Changing a nanobody's contacts with a GreA/GreB C-terminal domain protein

The target is a bacterial protein annotated as a transcription elongation factor GreA/GreB C-terminal domain-containing protein, and the chain used here may be one domain of it. Gre factors help stalled bacterial RNA polymerase resume work by stimulating cleavage of the transcript.

Target sequence: MSPESKEKYLKELDLEIIRSEESLASSEEARNRSDSPMTSRYDTMREIYAQESNVKRDLLDAAKAFKIFIKDTTPNSEISEGAEFDAELWDADEKIKGAIFAPFSIKLPGVQVITSKSPLGEAVKGLSAGRVFTYRVGEKTMAGIINDVK

The binder is a nanobody of 124 residues, numbered here sequentially along the chain.

Starting design: QVQLVESGGGLVQAGDSLRLACAASGIILRIVFMGWFRQAPGKEREYIARIDKSGRSTYYADSVKGRYTISRDNAKNTAYLQMNSLKPEDTANYYCAAVRPEDPSDPKNLIAYWGQGTQVTVSS

The two are predicted to dock like this:
């Protein structure tokens, strides 16, 4: 991806990691307070806090892994791993702005990933700005265009 | 070297009809489909209709479905967009595209040729 986009995502990821570490610490503190010697094994509050901690750990791990991925990116003129791109999905009446092409799916705030394994990912791989692509959804052939790659 | 020229735009009243034409010149072989787009000032372009080479497979955006009809005349190398029941929100620059492989040896490497557009203005 472009140096400008890389700097932006790295700054946002650093902030997200800090927020996630604070949120996880708070969740683990709440879980520890619910852990009483006289508490029943069926204590719903202990189970809720354990699930919350696991979700928050997964988000933190995802943000850290994504930061490593972003650090290793280089500028791209074609859609490859680490490229940021804009596209129009014509038959879906959808516009994609600032999607990241990656071999994995990730759920982070402010980050849109198009995986290389999806029908759309396979259709756009290797394309440069101005290229038209097609992909299939069931028996329907869909079309779109790449507007920019960086 | 495909050149596309749109015509048939103009100023009309809400509820009126217009028929746009997109005349293609040059080499039009291997065209996979032709489509119509529109763009209002300050807005992103909208994909509104498509017709394949056979003339039988069509697409319409929900915003125009039931009001617009795309057709083509292969003898004249022309695609048409019949626009009925026009609304003020249909006001835009309307332009066509023709999509084909850049090189016949690589049929997945598709490019679009664009027209310059014709203005449609619908007053209330």
């Amino acid at each position: 991806m472009s140096p400008e986009s890389k700097e932006k995502y790295l700054k946002e990821l650093d902030l997200e990691i800090i927020r996630s570490e604070e949120s996880l610490a708070s969740s683990e503190e709440a879980r520890n307070r619910s852990d009483s010697p006289m508490t029943s094994r069926y204590d719903t509050m202990r189970e809720i806090y354990a699930q919350e901690s696991n979700v928050k750990r997964d988000l933190l791990d995802a943000a850290k892994a994504f930061k490593i991925f972003i650090k290793d990116t280089t500028p791209n003129s074609e859609i490859s791993e680490g490229a940021e791109f804009d596209a129009e999905l014509w038959d879906a009446d959808e516009k994609i702005k600032g999607a990241i092409f990656a071999p994995f799916s990730i759920k982070l705030p402010g980050v849109q990933v198009i995986t290389s394994k999806s029908p759309l990912g396979e259709a756009v791989k290797g394309l440069s700005a101005g290229r038209v692509f097609t992909y299939r959804v069931g028996e329907k052939t869909m079309a779109g265009i790449i507007n920019d790659v960086k | 070297q495909v050149q596309l020229v749109e015509s048939g735009g103009g100023l009309v009243q809400a509820g009126d009809s217009l028929r746009l034409a997109c005349a293609a010149s040059g080499i039009i072989l291997r065209i996979v489909f032709m489509g119509w787009f529109r763009q209002a000032p300050g807005k992103e372009r909208e994909y509104i209709a498509r017709i394949d080479k056979s003339g039988r497979s069509t697409y319409y955006a929900d915003s125009v479905k039931g009001r617009y009809t795309i057709s083509r005349d292969n003898a004249k190398n022309t695609a048409y967009l019949q626009m009925n029941s026009l609304k003020p929100e249909d006001t835009a620059n309307y332009y066509c595209a023709a999509v084909r492989p850049e090189d016949p040896s690589d049929p997945k490497n598709l490019i679009a040729y664009w027209g310059q557009g014709t203005q449609v203005t619908v007053s209330s």

Both the structures and the effects of each replacement come from a computer model's judgment of the predicted interface; nothing here was measured.

In the starting pose, the nanobody uses one face of its framework as well as its loops. Binder F33 (CDR1), F37 and W114 (both framework) pack against the target's W90, while Y47 (framework) lies against W90 and D91. Around them is a ring of charge: binder E44 pairs with K97 and also packs on K95, R45 pairs with E88 and makes a backbone hydrogen bond to K95, and R50 (CDR2) pairs with D91. Y59 (CDR2) packs on D91, and its side chain hydrogen-bonds to the backbone of W90. CDR3 covers the neighboring strand: V99 and L110 pack on the target's V132, L110 also pairs backbone to backbone with V132, and E102 forms a salt bridge with R131. Each candidate below is compared with the best design so far, which is at first this starting design.

1. The first candidate combines K108A and A112V, both in CDR3. With the pair in place, the nanobody is predicted to bind the target far more loosely, and neither replacement is kept. Before the change, K108 has no lasting contact with the target and A112 only grazes the target's V132. Afterward the model finds no placement it trusts, so there are no new contacts to read. The old contacts do not explain so large a loss. One possibility is that valine is too bulky for the spot beside V132, but the two replacements are not separated.

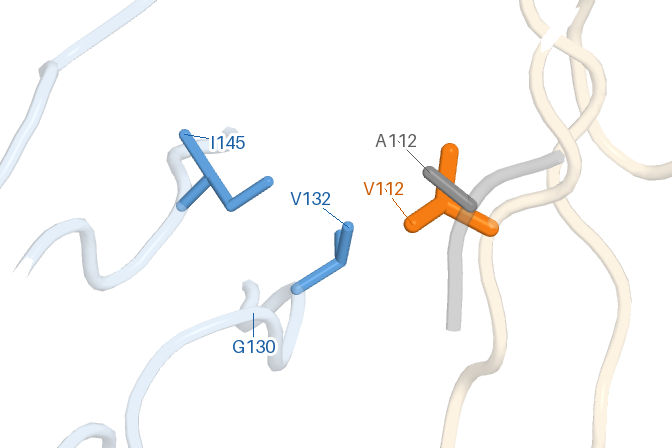
Close-up of A112V with target residues G130, V132 and I145; the old side chain is gray, the new one orange and the target blue. Here and below, any dashes link polar atoms that lie close in one sampled model; the description keeps to bonds found in a majority of the models.

2. This candidate combines Y59F in CDR2 with E102L in CDR3. For this variant, the modelled interface binds about as well as before, and the best design so far stays unchanged. Y59 had packed on the target's D91 and hydrogen-bonded to the backbone of W90; F59 keeps the packing but, without a hydroxyl, loses the hydrogen bond. E102 had a salt bridge with the target's R131, whereas L102 has no charge to offer and makes only slight contact there. Two polar interactions disappear at little predicted cost, which suggests that neither is critical in this pose, although one replacement could be masking the effect of the other.

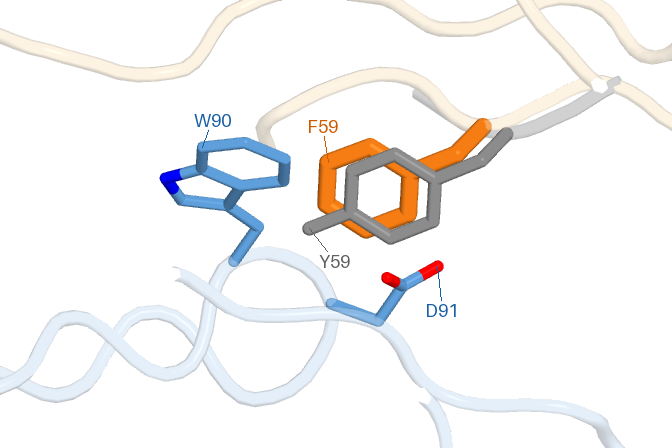
Close-up of Y59F with target residues W90 and D91.

3. Here a single replacement, R50Y, changes the CDR2 residue facing the target's D91. Per the model, binding moves sharply downward relative to the best design so far, and R50 stays. That arginine had formed a salt bridge with D91; with tyrosine, the model no longer offers a dependable pose. The likely reason is charge: tyrosine is neutral at ordinary pH and cannot replace arginine's ionic partnership with an aspartate.

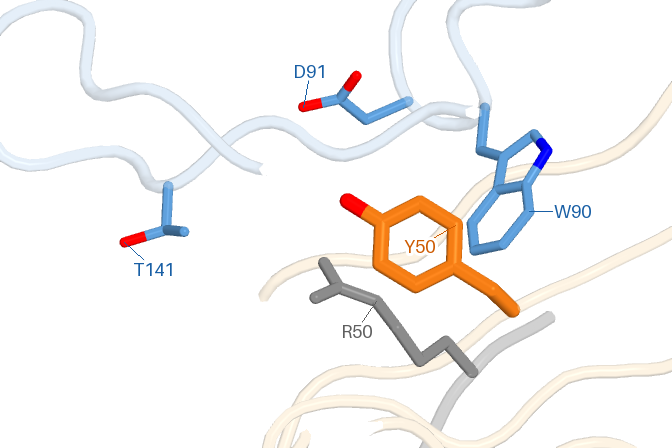
Close-up of R50Y with target residues W90, D91 and T141.

4. This candidate places leucine at two positions, F33L in CDR1 and Y59L in CDR2. Within the binder, the double change is predicted to decrease affinity for the target, and it is set aside. F33 had packed on the target's W90 and A143, and Y59 had packed on D91 while hydrogen-bonding to the backbone of W90. No reliable arrangement replaces these contacts. Leucine is greasy but not aromatic, so it may be a poorer neighbor for the W90 ring, and it cannot make tyrosine's hydrogen bond. How the loss divides between the two positions is unknown.

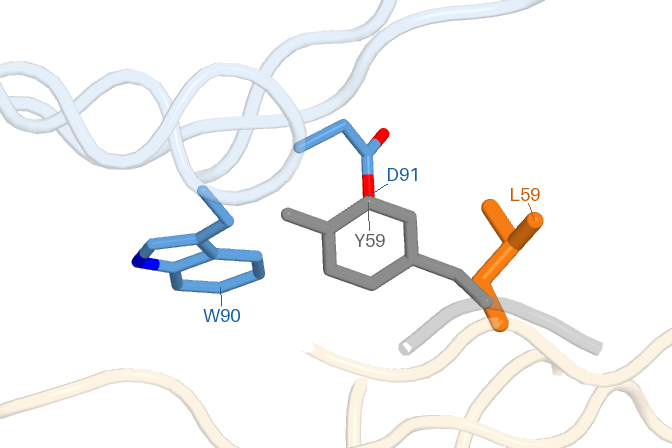
Close-up of Y59L with target residues W90 and D91.

5. The next candidate joins F33L in CDR1 to L110A in CDR3. Grafting the pair onto the best design so far loosens its predicted grip on the target by a wide margin, so both original residues remain. F33 had packed on the target's W90 and A143. L110 had packed on V132 and shared a backbone-to-backbone hydrogen bond with it. The variant has no pose worth interpreting. Alanine has much less surface than leucine to bury against V132, which may contribute, but F33L is present too and the blame cannot be assigned.

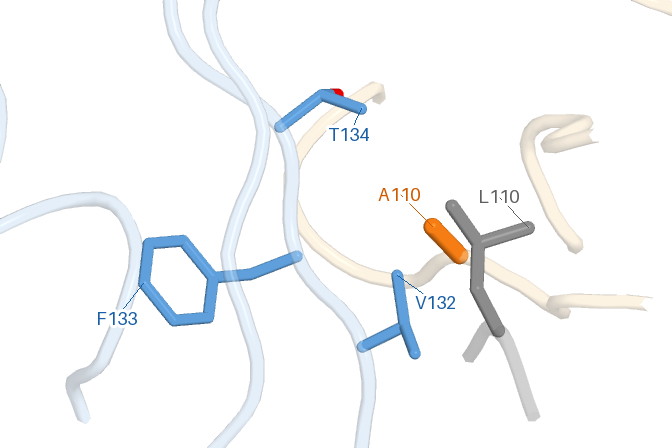
Close-up of L110A with target residues V132, F133 and T134.

6. Two CDR3 residues become valine in this candidate, K108V and L110V. The resulting nanobody is expected to bind the target far more loosely, and the pair is dropped. K108 had no steady partner on the target, while L110 supplied both packing and backbone pairing at V132. The model gives no trustworthy view of the new interface. Valine is still hydrophobic but smaller than leucine, so it may fill the space at V132 less well; the lost lysine charge at 108 could also matter.

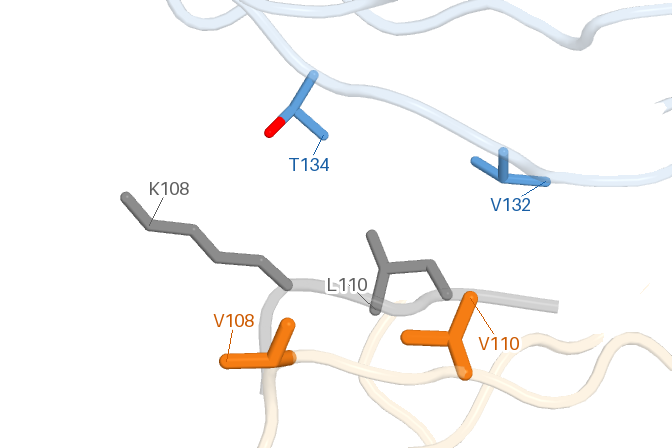
Close-up of L110V and K108V, laid onto the earlier design's pose, with target residues V132 and T134.

7. This candidate pairs R50H in CDR2 with A112Y in CDR3. For the double variant, the interface is predicted to bind much worse, and neither residue is carried forward. R50 had its salt bridge with the target's D91, and A112 only brushed V132. Neither new side chain can be placed with confidence. Histidine is often neutral, so it is a less dependable partner for D91 than arginine, while tyrosine is far larger than alanine. Either could be harmful, and the candidate does not say which.

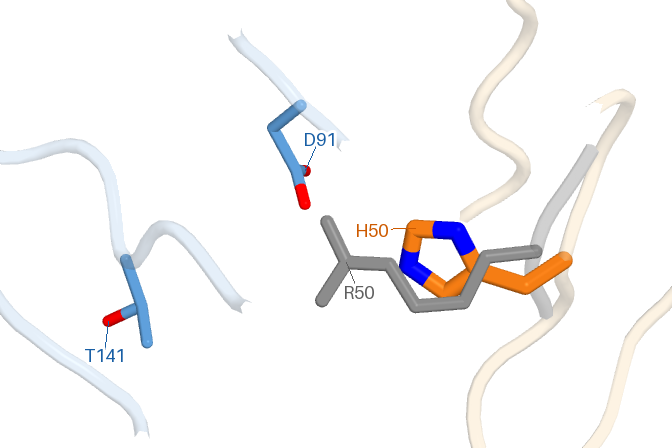
Close-up of R50H, laid onto the earlier design's pose, with target residues D91 and T141.

8. A lone replacement, L110F, puts an aromatic ring in CDR3 where the leucine meets the target's V132. Per the model, binding moves far downward compared with the best design so far, and L110 is retained. The leucine had packed on V132 and paired with its backbone; the phenylalanine version yields no settled pose. Phenylalanine is just as hydrophobic in character, so the likelier problem is its size, with the larger ring not fitting where leucine does.

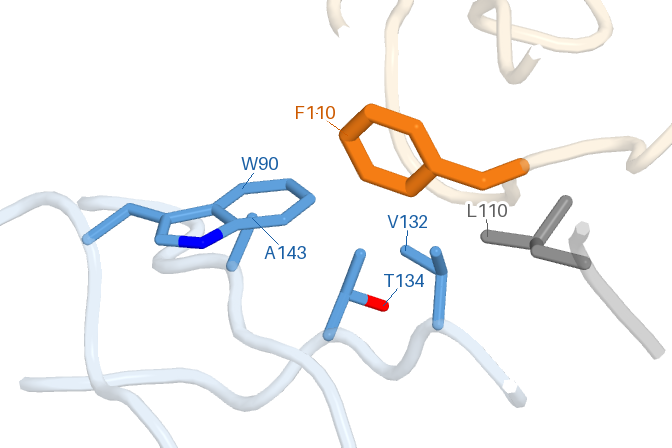
Close-up of L110F with target residues W90, V132, T134 and A143.

9. This candidate makes two neighboring CDR3 replacements, N109S and I111F. Within the binder, the pair is predicted to increase affinity for the target, and both are carried forward. N109 had only skimmed the target's R131; S109 makes a backbone hydrogen bond to it. I111 had lightly touched R131 and V132; F111 packs on G130 and R131. Y59 loses its hydrogen bond to the backbone of W90, evidently a tolerable cost. The broad, flat ring of phenylalanine probably covers the arginine side chain better than isoleucine, though the share owed to each replacement is unresolved.

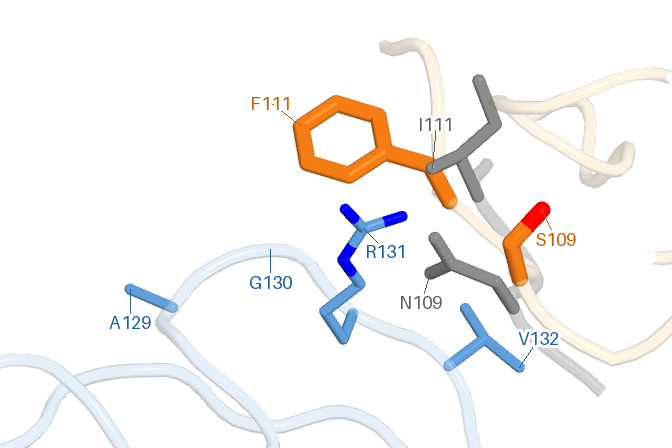
Close-up of I111F and N109S with target residues A129, G130, R131 and V132.

10. With S109 and F111 now in the background, this candidate adds F33L in CDR1 and L110P in CDR3. Grafting them onto the best design so far greatly loosens its predicted grip on the target, and neither is retained. F33 had packed on the target's W90, and L110 had held V132 through packing and backbone pairing. No new contacts can be assigned with confidence. Proline lacks a backbone N–H and is rigid, so it may disrupt the pairing with V132, but F33L could share responsibility.

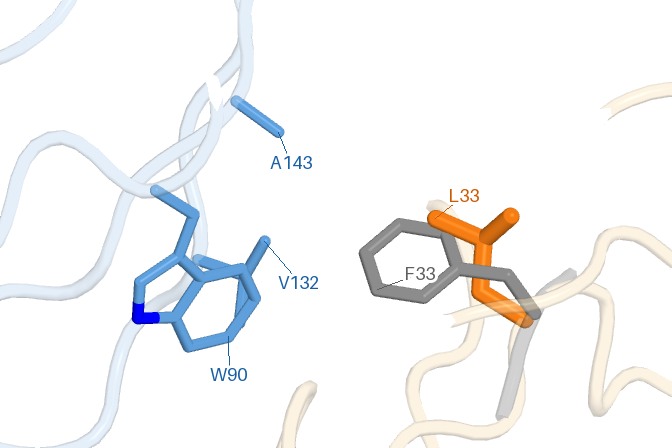
Close-up of F33L, laid onto the earlier design's pose, with target residues W90, V132 and A143.

11. This candidate combines L29D in CDR1 with V99I in CDR3. The nanobody carrying both is predicted to bind the target more tightly, and both become part of the best design so far. Residue 29 has no steady contact with the target as either leucine or aspartate, so the interface does not show what L29D contributes. V99 had packed on the target's V132; I99 packs on both V132 and W90. Isoleucine's extra carbon gives it more hydrophobic surface, a plausible source of the gain.

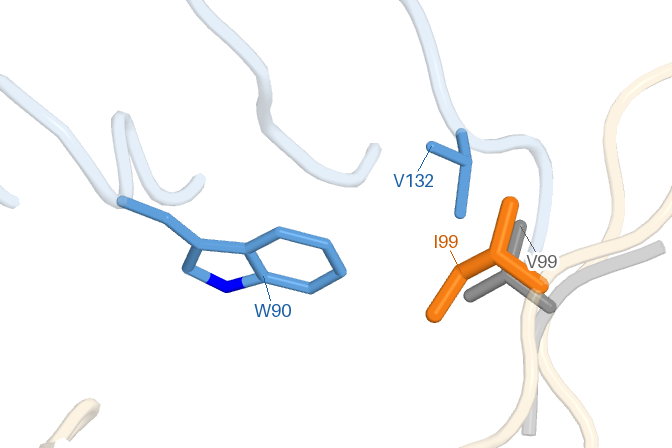
Close-up of V99I with target residues W90 and V132.

12. Here the two CDR3 positions beside L110 change again, as S109D and F111Q. For this variant, the interface is predicted to bind worse, so S109 and F111 stay. S109 had a backbone hydrogen bond to the target's R131; D109 instead forms a salt bridge with that arginine. F111 had packed on G130 and R131, but Q111 makes only passing contact with G130, R131 and V132. K108 also loses its hydrogen bond to the backbone of K125 and its packing on L127. The new charge pair apparently does not repay the hydrophobic contact lost when a polar glutamine replaces the ring.

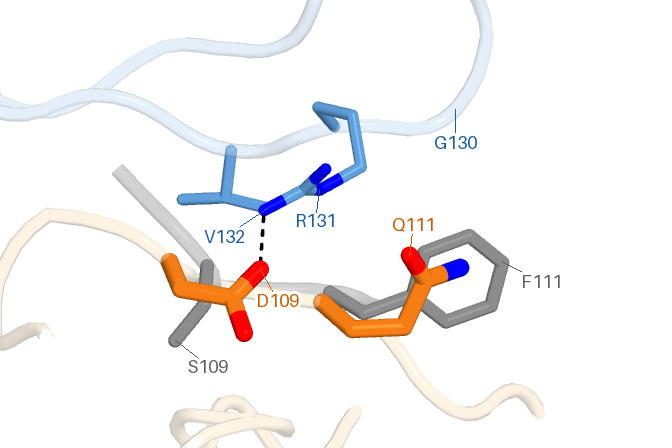
Close-up of F111Q and S109D with target residues G130, R131 and V132.

13. This candidate pairs F33W in CDR1 with S109G in CDR3. Per the model, binding moves downward relative to the best design so far, and neither replacement is kept. In the current pose F33 only lightly meets the target's T134, whereas W33 packs on W90. S109 had a backbone hydrogen bond to R131, and G109 merely grazes that residue. The added aromatic contact therefore does not bring a net gain. Glycine's flexibility may weaken the loop's hold on R131, but the larger tryptophan could also be at fault.

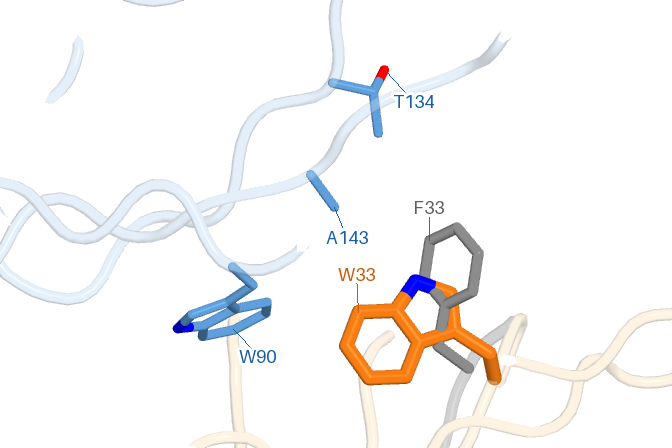
Close-up of F33W with target residues W90, T134 and A143.

14. Two CDR3 residues that face the target's V132 change here, through I99T and L110F. Within the binder, the combination is predicted to decrease affinity for the target severely, and it is not adopted. I99 had packed on W90 and V132, while L110 had packed on V132 and paired with its backbone. The model cannot place the altered loop reliably. Threonine is more polar than isoleucine and so less suited to this greasy patch, but L110F alone was already predicted to be very damaging, which leaves the effect of I99T unclear.

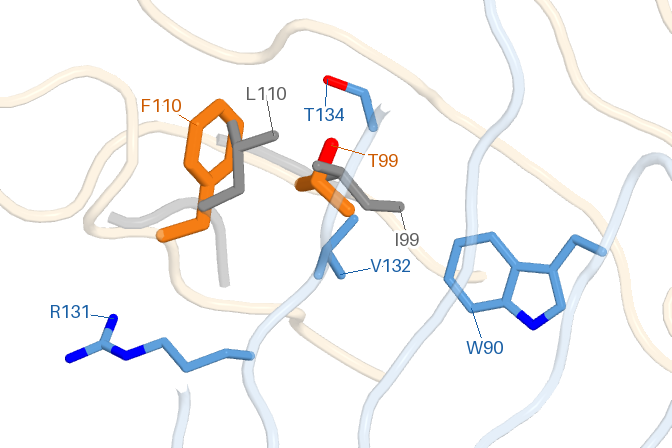
Close-up of L110F and I99T, laid onto the earlier design's pose, with target residues W90, R131, V132 and T134.

15. This candidate joins L110F to F111V, again in CDR3. Grafting both onto the best design so far loosens its predicted grip on the target very substantially, and L110 and F111 remain. L110 had its packing and backbone pairing at the target's V132, and F111 had packed on G130 and R131. No dependable pose shows what follows. The ring at 110 is probably again too large; valine at 111 also has less surface to lay over R131, but its own effect is hidden.

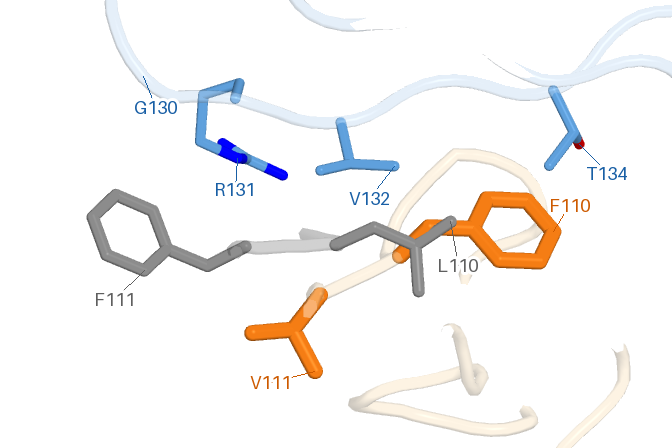
Close-up of L110F and F111V with target residues G130, R131, V132 and T134.

16. The CDR3 changes in this candidate are K108Q and F111N. The altered nanobody is predicted to bind the target more loosely, and the lysine and phenylalanine stay. K108 had reached the backbones of the target's E122 and K125 with hydrogen bonds and packed on L127; Q108 instead makes a backbone hydrogen bond to R131. F111 had packed on G130 and R131, which N111 only skims, along with V132. Y59 gains a hydrogen bond to the backbone of W90 and L110 a backbone one to R131, but E102 loses its salt bridge with R131. Asparagine is small and polar, so the loss of hydrophobic cover is a likely contributor, alongside the loss of lysine's reach.

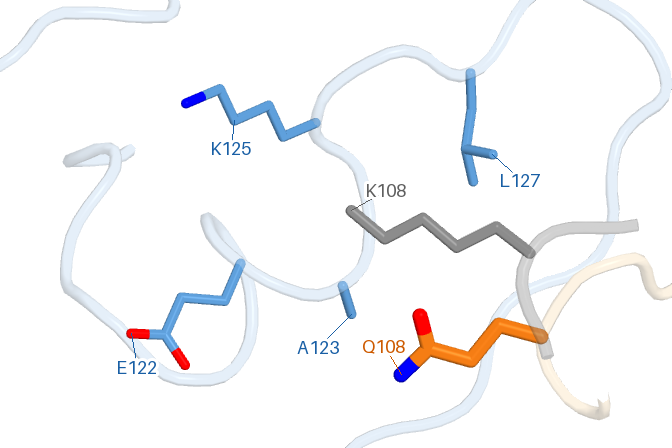
Close-up of K108Q with target residues E122, A123, K125 and L127.

17. A single replacement in CDR2, Y59V, makes up this candidate. For the variant, the interface is predicted to bind better, and V59 is carried forward. Y59 had been packing on the target's D91, without its original hydrogen bond to W90; V59 barely reaches D91. Elsewhere, A112 gains a backbone-to-backbone hydrogen bond with G130, while I99 no longer packs on W90. The direct contacts at 59 do not explain the improvement. It may come from a small shift that lets CDR3 pair with the target's strand, but that is only an inference.

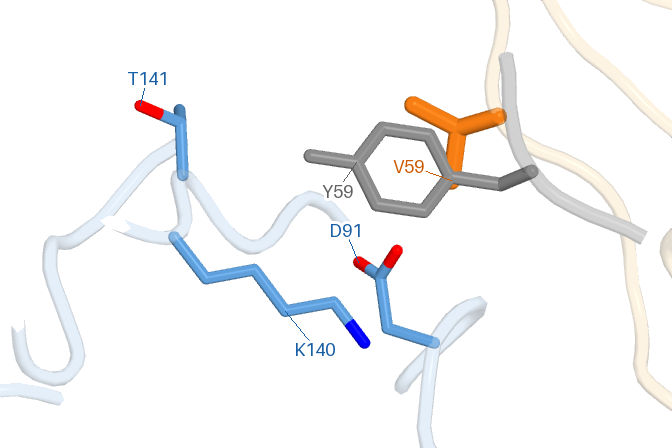
Close-up of Y59V with target residues D91, K140 and T141.

18. This candidate tests L110P in CDR3 by itself. Per the model, binding moves far downward relative to the best design so far, and the leucine is kept. L110 had packed on the target's V132 and joined it through a backbone-to-backbone hydrogen bond; with proline, no credible pose emerges. Proline's rigid ring and missing backbone N–H are both poorly suited to strand-like pairing, a reasonable explanation for the loss.

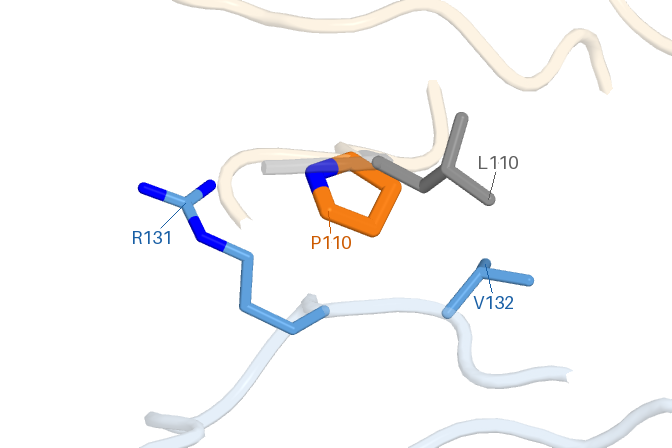
Close-up of L110P, laid onto the earlier design's pose, with target residues R131 and V132.

The overall best is the design that emerges from candidate 17. It differs from the starting design by L29D, Y59V, V99I, N109S and I111F, and is predicted to bind far better than that design, with moderate confidence in the interface.

Final design: QVQLVESGGGLVQAGDSLRLACAASGIIDRIVFMGWFRQAPGKEREYIARIDKSGRSTVYADSVKGRYTISRDNAKNTAYLQMNSLKPEDTANYYCAAIRPEDPSDPKSLFAYWGQGTQVTVSS

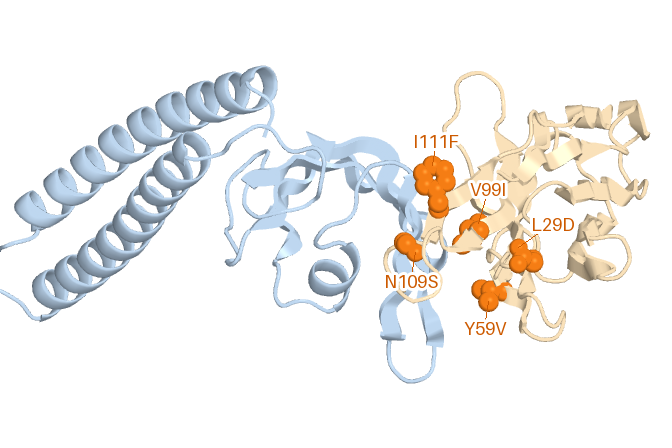
The whole final complex, with the target in pale blue, the binder in pale orange, and the side chains that differ from the start as orange spheres.

What the predictions favor for this target is a greasy center, matched charges around it, and a CDR3 that runs closely along the target's strand at G130 to V132. Position 110 gives the clearest lesson. Leucine is favored there: phenylalanine and proline each fail badly alone, and alanine and valine fail in combinations. The site seems to want a medium-sized hydrophobic side chain on a backbone free to pair with V132.

At position 50, arginine suits the target's D91. Tyrosine alone is strongly disfavored, and histidine does badly in company with A112Y. Framework residues E44 and R45, never varied, complement the target's K97 and E88 and are sensible to preserve, as are F37 and Y47 against W90.

At position 111, phenylalanine is favored over the target's G130 and R131. Glutamine, asparagine and valine all appear in weaker candidates, though always with a second replacement. Position 99 appears to suit a branched hydrophobic residue, with isoleucine in the better design, but L29D arrived with it. Serine at 109 accompanies a gain, while aspartate and glycine accompany losses, so its own value remains uncertain. Lysine at 108 can reach E122, K125 and L127, and every candidate without it is worse, again never in isolation.

Position 59 is more permissive than its first contacts suggest: phenylalanine costs little alongside E102L, and valine alone is favored in the later background, although leucine appears in a losing pair. The E102 salt bridge with R131 likewise looks helpful rather than essential. At 33, phenylalanine remains the safest choice, since leucine and tryptophan appear only in losing combinations. At 112, alanine is prudent for the same reason. The main things to avoid are changing the size or backbone freedom of residue 110, removing the positive charge facing D91, and trading hydrophobic cover near R131 for polar groups, even when a new salt bridge comes in return.